# Antibody Fv variants against a MarR family regulator

The target is a MarR family transcriptional regulator from Desulfobacteraceae.

Target sequence: MTRPPKFSTQNPISSPQHQLHIQFQLLQLLAENPCMSQRDLSRKMGVALGRVNYCLTGLKEKGFIKLENFKGSTHHIRYAYILTPSGFEEKLRLTVRFLKRRLKEYEEIKTQIRSLTREVAQTDPTLLKNL

Starting Fv, numbered sequentially along each chain: VH: QVQLQQSGAELMNPGASVKISCKSTGYTSTRLAIEWVKQRPGHGLEWMGEIMIRYGPTNHNEKFKGKAIFTADASSNTAYMELSSLTSEDSAVYYCARRRYSLLFWINYWGQGTLVTVSA VL: DVLMTQTPLSLPVSLGDQASISCRSSQTLLSAGGSNFLEWYLQKPGQSPKLLIYKASNRASGVPDRVSGSGSGTDFTLKISRVEAEDLGVYYCFQLLQWPFTFGGGTKLEIK

The predicted pose of the binder on its target:
Amino acid sequence: MTRPPKFSTQNPISSPQHQLHIQFQLLQLLAENPCMSQRDLSRKMGVALGRVNYCLTGLKEKGFIKLENFKGSTHHIRYAYILTPSGFEEKLRLTVRFLKRRLKEYEEIKTQIRSLTREVAQTDPTLLKNL
Amino acid sequence: QVQLQQSGAELMNPGASVKISCKSTGYTSTRLAIEWVKQRPGHGLEWMGEIMIRYGPTNHNEKFKGKAIFTADASSNTAYMELSSLTSEDSAVYYCARRRYSLLFWINYWGQGTLVTVSA
Amino acid sequence: DVLMTQTPLSLPVSLGDQASISCRSSQTLLSAGGSNFLEWYLQKPGQSPKLLIYKASNRASGVPDRVSGSGSGTDFTLKISRVEAEDLGVYYCFQLLQWPFTFGGGTKLEIK
């Protein structure tokens, strides 16, 4: 018989931006596979188990996921973290938020490339041919 | 293009069980959930529950727990609903539908319906 | 469970009339994210239901401009500005914010 998942209310120290990114990664992974264990999530994300526990607890308390049990193919009780309708809504909101950030980063990188290209052109334009 | 094809009409005796299939073809996602909807003659639509095909979790309308069992075969993208202990109240058209996630504007697809008739 | 109440149950009209259908929920359908989890369906005789409106006011693909949805929270309205024969059938509202998801009782739009 499998044990129910554990939840933690302990808040590991981290930046708000980092926690939001972890929440987004959790919603992405659980939307793809609701049957991932906390240990599976920790391993896939490269994030400590305690932080996974904390963020999952937060998502559950906000109503973005629910824990369900069901009888799997082996007749043992299994557990799933199922995104609620509000959880899918939040996943989309975060997707848009991080897309906007990536687009801003893209524009910043383009500006840096133009600056580097100009410096090379002013110093030794023959080096541009090797790019 | 997504299509949902349901198994054919069933004429059943009271007390029997029946299993209805719903096969999804076309584009499919690992996040696919199949909704089951009942419509008795002269009545409205009634949501029975849903199943996530790949992993098996279900959400039930409590009214239909014990009456309906949802299962799925991920390899064939087919969902099943089994109705047990049939009575005349189970005579209805049963639809399967693929849910559209509200924020993603996924297309809502319905099966053609499966008529189940339980003889009096 | 969220109770969905539709009025009227039957709506006789002449072609070209405006039709208006009300749907009221026992709990708010407005999510924390600001979306109304309310849909409208049309079922013609012998056919599967067809999605008309999602998120209370957005027309599904292929739905004509004369069909519109409005409302928020607990009170929602479907309007058809100029009824055509293809609009006849039974209209259902449907909430998908909370399990179990629930339909309204239906409104039959029919010719006088």
């Amino acid at each position: 018989m499998t044990r129910p998942p554990k939840f933690s209310t302990q808040n590991p120290i981290s930046s708000p931006q980092h926690q939001l990114h972890i929440q987004f990664q959790l919603l992405q992974l659980l939307a793809e596979n609701p049957c991932m264990s906390q240990r599976d999530l920790s391993r896939k994300m490269g994030v400590a188990l305690g932080r996974v526990n904390y963020c999952l607890t937060g998502l559950k308390e906000k109503g973005f996921i629910k824990l369900e049990n069901f009888k799997g193919s082996t007749h043992h009780i299994r557990y799933a973290y199922i995104l609620t309708p509000s959880g899918f809504e939040e996943k989309l909101r975060l997707t848009v938020r991080f897309l906007k950030r990536r687009l801003k980063e893209y524009e910043e990188i383009k500006t840096q490339i133009r600056s580097l290209t100009r410096e090379v052109a002013q110093t030794d334009p023959t080096l541009l041919k090797n790019l | 293009q997504v299509q949902l094809q349901q198994s054919g009409a069933e004429l059943m005796n009271p007390g029997a069980s029946v299993k209805i299939s719903c096969k999804s073809t076309g584009y499919t996602s690992t996040r696919l959930a199949i909704e089951w909807v009942k419509q008795r003659p002269g009545h409205g639509l009634e949501w029975m529950g849903e199943i996530m095909i790949r992993y098996g979790p279900t959400n039930h309308n409590e009214k239909f727990k014990g009456k309906a069992i949802f299962t799925a075969d991920a390899s064939s993208n087919t969902a099943y609903m089994e109705l047990s202990s049939l009575t005349s109240e189970d005579s209805a058209v049963y639809y399967c539908a693929r849910r559209r996630y509200s924020l993603l504007f996924w297309i809502n697809y319905w099966g053609q319906g499966t008529l189940v008739t339980v003889s009096a | 469970d969220v109770l969905m109440t539709q009025t009227p149950l039957s709506l006789p009209v002449s072609l070209g009339d405006q039709a208006s259908i009300s749907c009221r929920s026992s709990q708010t359908l407005l999510s924390a994210g600001g979306s109304n989890f309310l849909e409208w369906y049309l079922q013609k005789p012998g056919q599967s239901p067809k999605l008309l409106i999602y998120k209370a006011s957005n027309r599904a693909s292929g739905v004509p401009d004369r069909v519109s949805g409005s409302g928020s929270g607990t009170d929602f309205t479907l309007k058809i500005s100029r009824v055509e024969a293809e609009d006849l059938g039974v209209y259902y509202c449907f909430q998908l914010l909370q399990w179990p998801f629930t339909f309204g009782g239906g409104t039959k739009l029919e010719i006088k």

All structures and effects described here are computed predictions, and none has been checked by experiment.

## Heavy-chain G56→W and P57→L, light-chain W99→F

In CDR-H2, heavy-chain G56 grazes target F70, while P57 rests against C35, F70 and A80. Light-chain W99, in CDR-L3, contacts target K66, T84 and P85. Replacing them with W, L and F gives weaker predicted binding, so the starting design remains the baseline. The variant has no reliable pose to interpret, although exchanging both glycine and proline could reshape the loop.

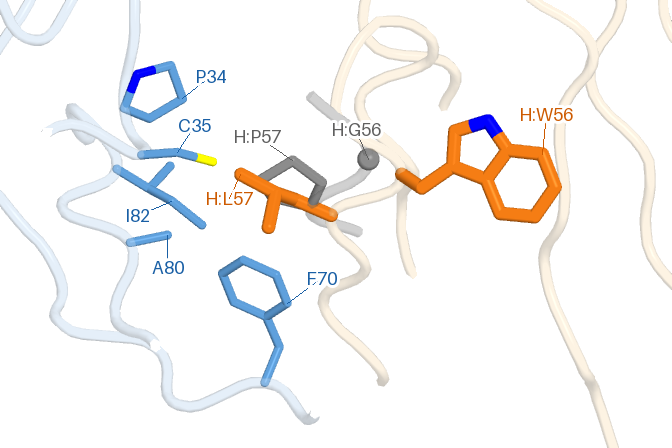
Heavy-chain G56→W and P57→L near target C35, F70 and A80, with old side chains gray, new ones orange and target residues blue. These views use one predicted model apiece and draw its polar contacts as dashes; the text follows the consensus of the predictions, so the two can differ.

## Heavy-chain P57→I, light-chain S31→N

Heavy-chain P57→I changes the proline beside target F70, and light-chain S31→N changes a CDR-L1 serine that hydrogen-bonds to target E89. Predicted binding is stronger, and this variant becomes the baseline. Heavy-chain I57 lies against F70 and I82, a hydrophobic strand surface suited to a branched aliphatic side chain. The amide of light-chain N31 bonds to both S86 and E89 on a target helix. Either change may account for the gain.

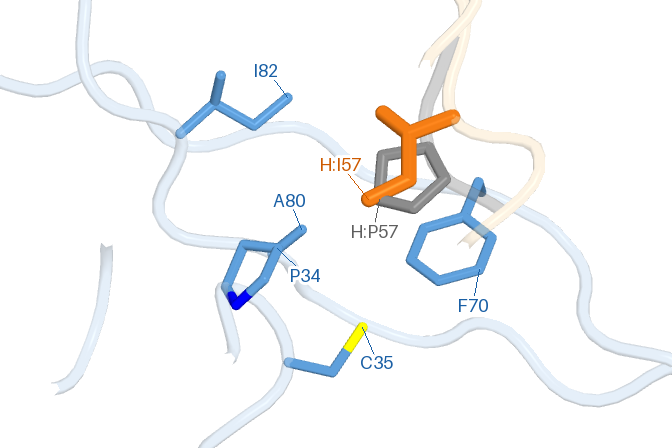
Heavy-chain P57→I near target F70, A80 and I82.

## Light-chain G33→S and W99→Y

Light-chain G33, in CDR-L1, only brushes target F64, and W99 contacts target K66 and T84. Introducing serine and tyrosine is computed to be favorable, and both are carried forward. Y99 keeps the tryptophan's partners, while the S33 hydroxyl adds hydrogen bonds to target E90 and R93. Heavy-chain N59 also regains a bond to target K66 that the previous step had lost. The new polar contacts plausibly help, though neither change is isolated.

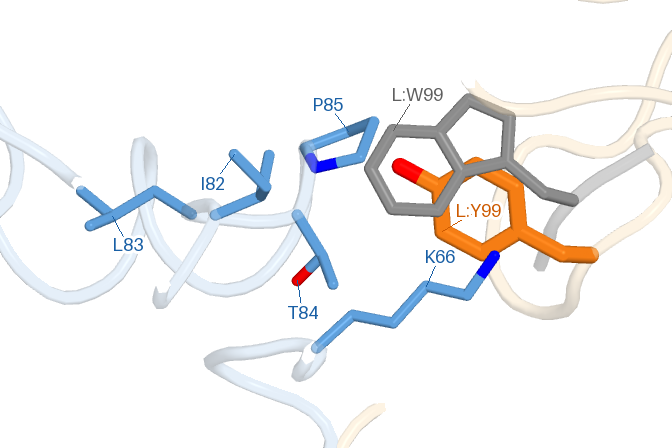
Light-chain W99→Y near target K66, T84 and P85.

## Heavy-chain Y55→H, light-chain F37→Y

Heavy-chain Y55, in CDR-H2, bonds to the backbone of target E32 and covers the N33–C35 loop. Light-chain F37, in CDR-L1, lies over target P85, S86 and E89. With histidine and tyrosine in their places, predicted binding weakens and the baseline stands. Heavy-chain H55 keeps the backbone bond but covers only P34. Light-chain Y37 bonds to E89, while N31 loses its bonds to S86 and E89. Reduced loop coverage or competition for E89 may be responsible.

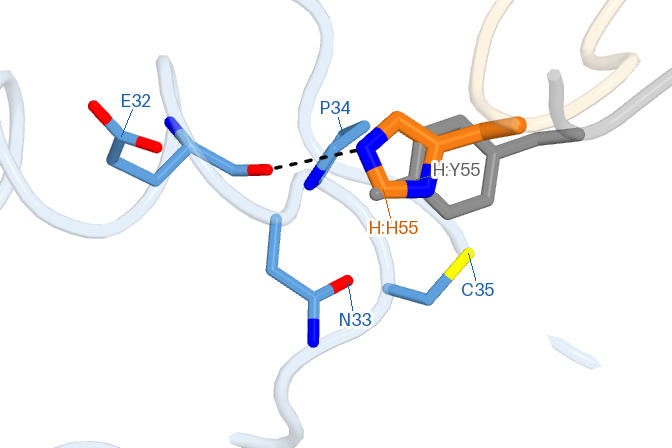
Heavy-chain Y55→H near target E32, N33, P34 and C35.

## Heavy-chain L103→F, light-chain N31→R and Y99→W

Heavy-chain L103, in CDR-H3, contacts target L92 and V96. Its change to phenylalanine accompanies arginine at light-chain N31, the partner of target S86 and E89, and a return to tryptophan at Y99, beside target K66 and T84. The combination is computed to be strongly unfavorable and is dropped. Light-chain W99 keeps the same partners, but heavy-chain F103 loses V96. Light-chain R31 bonds to the target K62 backbone instead of S86 and E89, suggesting that it is too long for the asparagine's site.

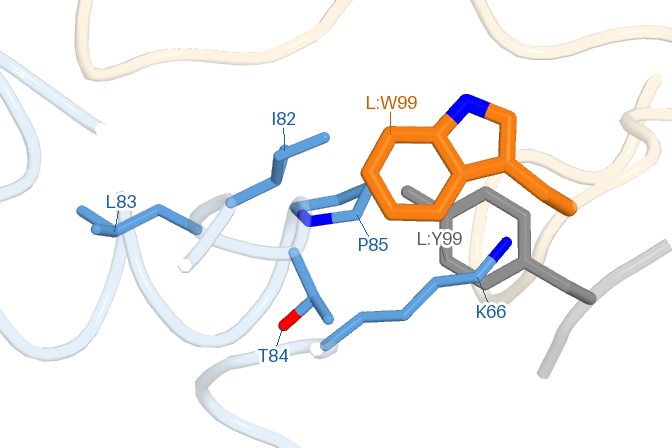
Light-chain Y99→W near target K66, T84 and P85.

## Heavy-chain Y101→H, light-chain L96→F

Heavy-chain Y101, in CDR-H3, sits against target P85 and F88, and light-chain L96, in CDR-L3, also touches P85. Changing them to histidine and phenylalanine yields weaker predicted binding, and neither is kept. Light-chain F96 still meets P85, but heavy-chain H101 only skims F88. The smaller, more polar ring probably covers this nonpolar patch less well.

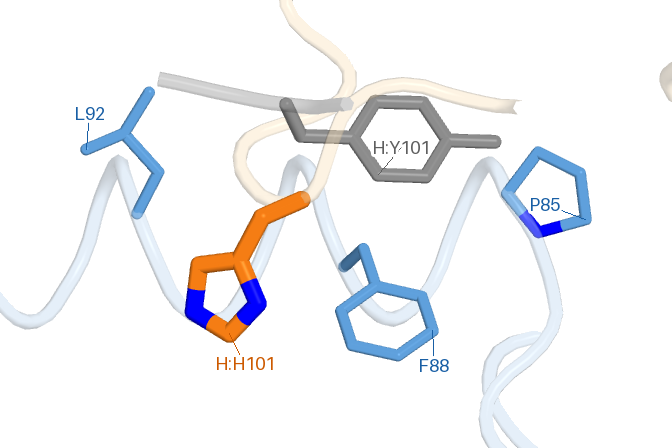
Heavy-chain Y101→H near target P85, F88 and L92.

## Heavy-chain I57→L, light-chain F101→L

Leucine replaces both heavy-chain I57, which contacts target F70, A80 and I82, and light-chain F101, a CDR-L3 residue against target P85. The pair is computed to be unfavorable, leaving the baseline in place. Heavy-chain L57 retains its partners and adds P34, whereas light-chain L101 makes no lasting contact. Loss of the ring against P85 is a likely cost, along with the hydrogen bond from light-chain N31 to target E89.

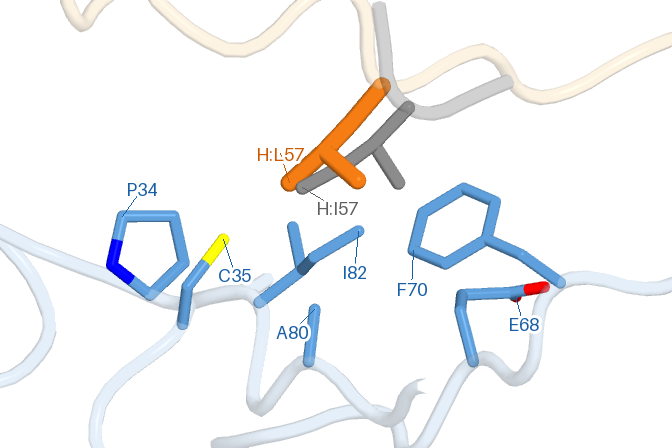
Heavy-chain I57→L near target P34, F70, A80 and I82.

## Light-chain N31→E and L96→Y

Light-chain N31→E alters the residue bonded to target S86 and E89, and L96→Y enlarges a contact with target P85. Predicted binding is much weaker, and the variant is set aside. The model cannot place it reliably. Repulsion between the new glutamate and target E89 is a reasonable inference, though the tyrosine may contribute.

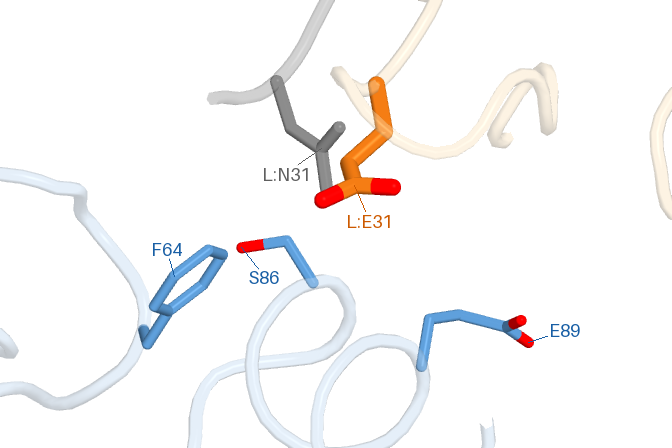
Light-chain N31→E near target F64, S86 and E89.

## Heavy-chain L103→F, light-chain F37→D

Heavy-chain L103, against target L92 and V96, again becomes phenylalanine. Light-chain F37, over target P85, S86 and E89, becomes aspartate. Together they are computed to be highly unfavorable, and the baseline holds. No dependable pose emerges, but aspartate would remove an aromatic surface and put negative charge beside E89. The bulkier heavy-chain residue could add to the penalty.

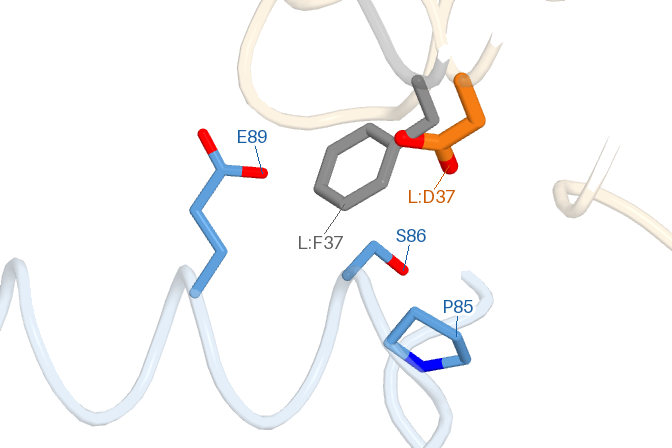
Light-chain F37→D near target P85, S86 and E89.

## Heavy-chain R54→F and I57→V

Heavy-chain R54, in CDR-H2, has no persistent target contact, while I57 meets target F70, A80 and I82. Phenylalanine and valine leave predicted binding essentially unchanged, and are not adopted. F54 likewise stays clear of the target, and V57 reaches the same residues as isoleucine. A smaller branched side chain appears sufficient for this patch.

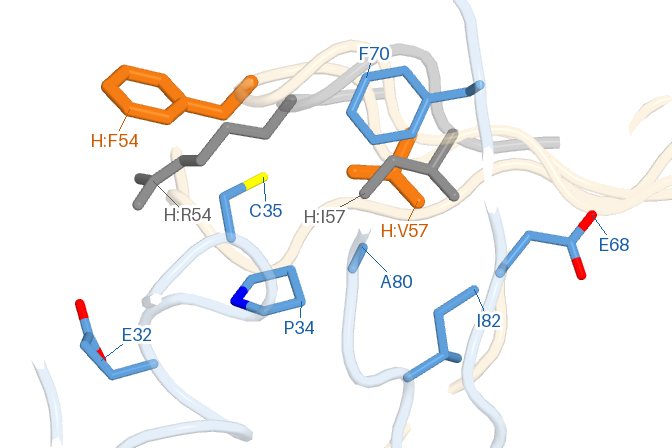
Heavy-chain R54→F and I57→V with target P34, F70, A80 and I82.

## Heavy-chain L103→S, light-chain F101→T

Heavy-chain L103, on target L92 and V96, becomes serine, and light-chain F101, on target P85, becomes threonine. Weaker predicted binding follows, so the baseline is retained. Heavy-chain S103 scarcely reaches L92, and light-chain T101 has no stable target contact. Both small polar side chains probably leave hydrophobic surface uncovered.

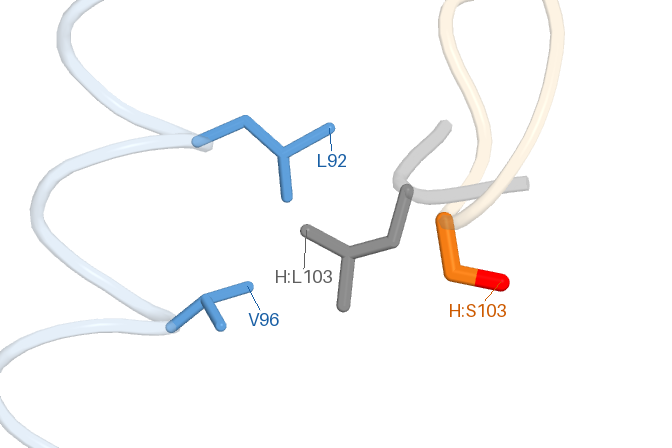
Heavy-chain L103→S near target L92 and V96.

## Light-chain N31→D, K55→G and F101→I

Light-chain N31 bonds to target S86 and E89, K55 in CDR-L2 forms a salt bridge with E89, and F101 touches P85. Their replacement by D, G and I makes predicted binding far weaker, and none is kept. The pose is too uncertain to show contacts. Adding a negative charge near E89 while removing its positive partner is a plausible cause, as is losing the ring at P85.

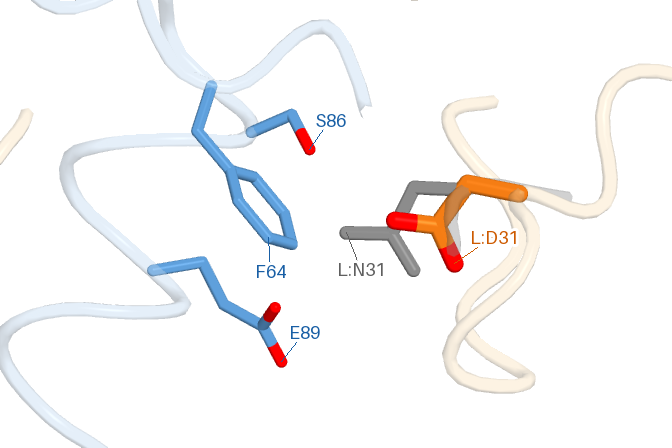
Light-chain N31→D near target F64, S86 and E89, with the variant laid onto the earlier design's pose.

## Heavy-chain R31→N, L32→T and N59→S

In CDR-H1, heavy-chain R31 forms a salt bridge with target E32, and L32 touches target F88. In CDR-H2, N59 bonds to target K66. With N, T and S at these positions, predicted binding is stronger, making this variant the baseline.

Heavy-chain N31 trades the salt bridge for hydrogen bonds to the backbone of target A31 and E32, and T32 keeps the F88 contact. Heavy-chain S59 bonds to both K66 and E68 on a target strand, and heavy-chain E50 gains a salt bridge with K66. Shorter polar side chains may allow a closer fit, although their individual contributions are unresolved.

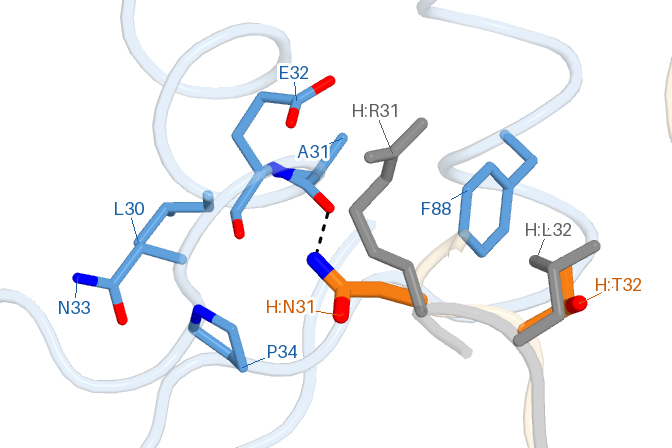
Heavy-chain R31→N and L32→T near target A31, E32 and F88.

## Light-chain N31→D and L96→F

Aspartate replaces light-chain N31, the partner of target S86 and E89, and phenylalanine replaces L96, beside target P85. This pairing is computed to be very unfavorable and is discarded. Light-chain F96 keeps its contact, but D31 touches S86 without either hydrogen bond. Heavy-chain Y101 also loses target P85 and F88, and heavy-chain W106 loses E89. The earlier variant with L96→F suffered less, which points toward aspartate: it is similar in size to asparagine but cannot donate a hydrogen bond and should repel E89.

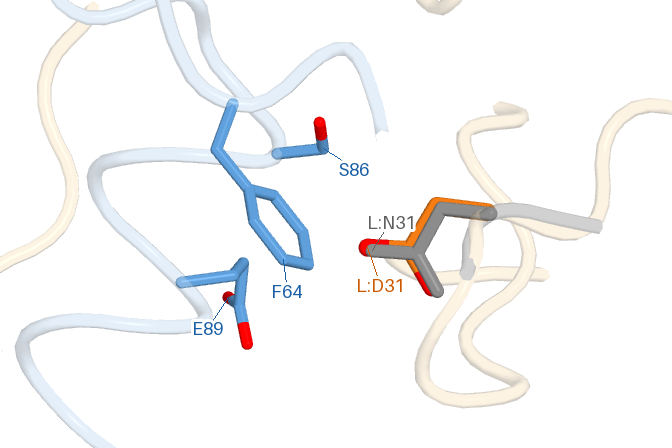
Light-chain N31→D near target F64, S86 and E89.

## Heavy-chain L103→I, light-chain L96→V

Heavy-chain L103, against target L92 and V96, becomes isoleucine, and light-chain L96, against target P85, becomes valine. The changes are computed to be about neutral, and the baseline stays. Heavy-chain I103 contacts V96 but no longer L92, while light-chain V96 still meets P85. Both sites seem to tolerate modest changes in aliphatic shape.

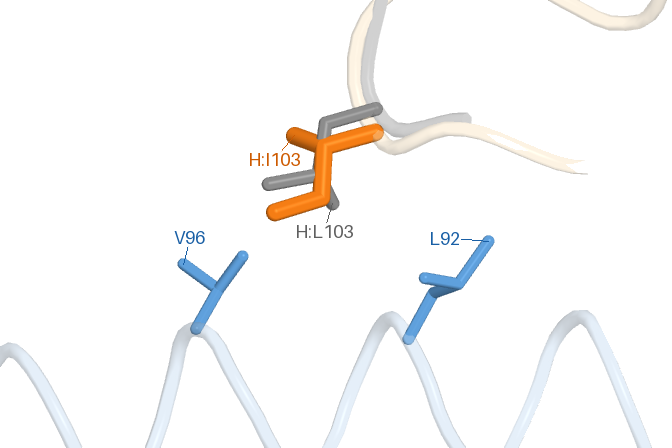
Heavy-chain L103→I near target L92 and V96.

## Heavy-chain S59→R, light-chain L96→V

Heavy-chain S59, bonded to target K66 and E68, becomes arginine, alongside valine for light-chain L96 at target P85. Predicted binding is weaker, and the pair is not retained. Heavy-chain R59 forms a salt bridge with E68, but the bridge between heavy-chain E50 and K66 disappears. The valine keeps its contact and was tolerated in the preceding variant, so the likelier cause is a long, positive side chain crowding K66.

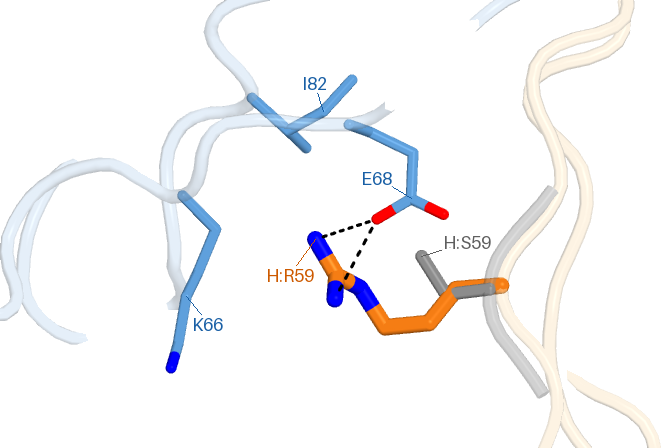
Heavy-chain S59→R near target K66, E68 and I82.

## Heavy-chain S59→N, light-chain L96→R

Heavy-chain S59, the partner of target K66 and E68, reverts to asparagine, and light-chain L96, at target P85, becomes arginine. The result is computed to be unfavorable, and the baseline is unchanged. Heavy-chain N59 bonds only to K66, and the E50 salt bridge is again lost. Light-chain R96 touches P85, but heavy-chain Y101 and W106 lose target P85 and E89, respectively. Both a thinner polar network and disturbed CDR-H3 packing may contribute.

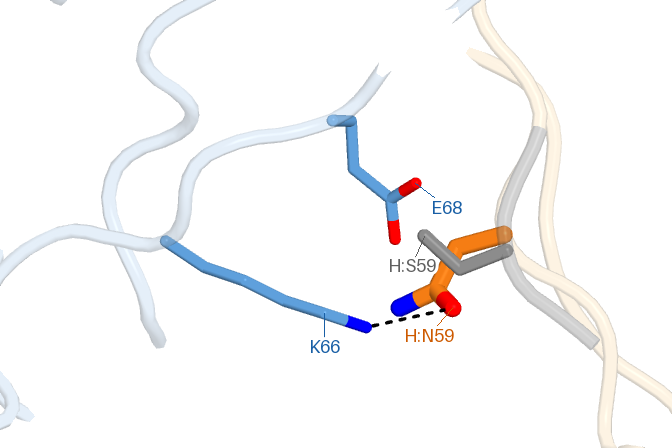
Heavy-chain S59→N near target K66 and E68.

## Final design

The best design carries heavy-chain R31→N, L32→T, P57→I and N59→S, with light-chain S31→N, G33→S and W99→Y. Its predicted binding is much stronger than that of the starting Fv, and its interface is modelled with confidence.

Final sequence: VH: QVQLQQSGAELMNPGASVKISCKSTGYTSTNTAIEWVKQRPGHGLEWMGEIMIRYGITSHNEKFKGKAIFTADASSNTAYMELSSLTSEDSAVYYCARRRYSLLFWINYWGQGTLVTVSA VL: DVLMTQTPLSLPVSLGDQASISCRSSQTLLNASGSNFLEWYLQKPGQSPKLLIYKASNRASGVPDRVSGSGSGTDFTLKISRVEAEDLGVYYCFQLLQYPFTFGGGTKLEIK

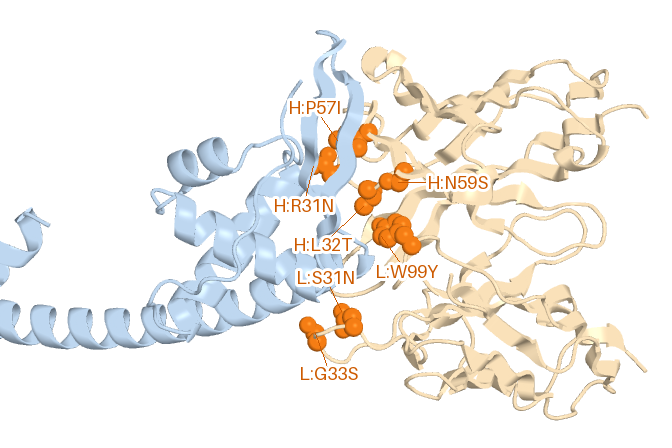
The final complex, with the target pale blue, the binder pale orange and side chains that differ from the start as orange spheres.

## What the target wants from a binder

Around target S86, E89 and E90, the predictions favor hydrogen-bond donors at light-chain N31, S33 and S35, with the positive charge of light-chain K55 nearby. Acidic residues at light-chain 31 or 37, and arginine at 31, appear only in variants with much weaker predicted binding.

At target P85 and F88, they favor the aromatic rings of heavy-chain Y101 and light-chain F37 and F101, beside a modest aliphatic residue at light-chain 96. Leucine or isoleucine at heavy-chain 103 suits target L92 and V96, while isoleucine or valine at heavy-chain 57 suits target F70, A80 and I82.

Target K66 and E68 are best matched by a small hydroxyl at heavy-chain 59 together with heavy-chain E50, while light-chain Y99 lies against K66 and T84. Heavy-chain N31 and Y55 supply backbone hydrogen bonds at target A31 and E32, and Y55 covers the adjoining loop.

Because every variant combines changes, these preferences are inferences. Overall, the predictions argue against negative charge near target E89, shrinking the aromatic contacts, and putting long side chains where short polar ones already fit.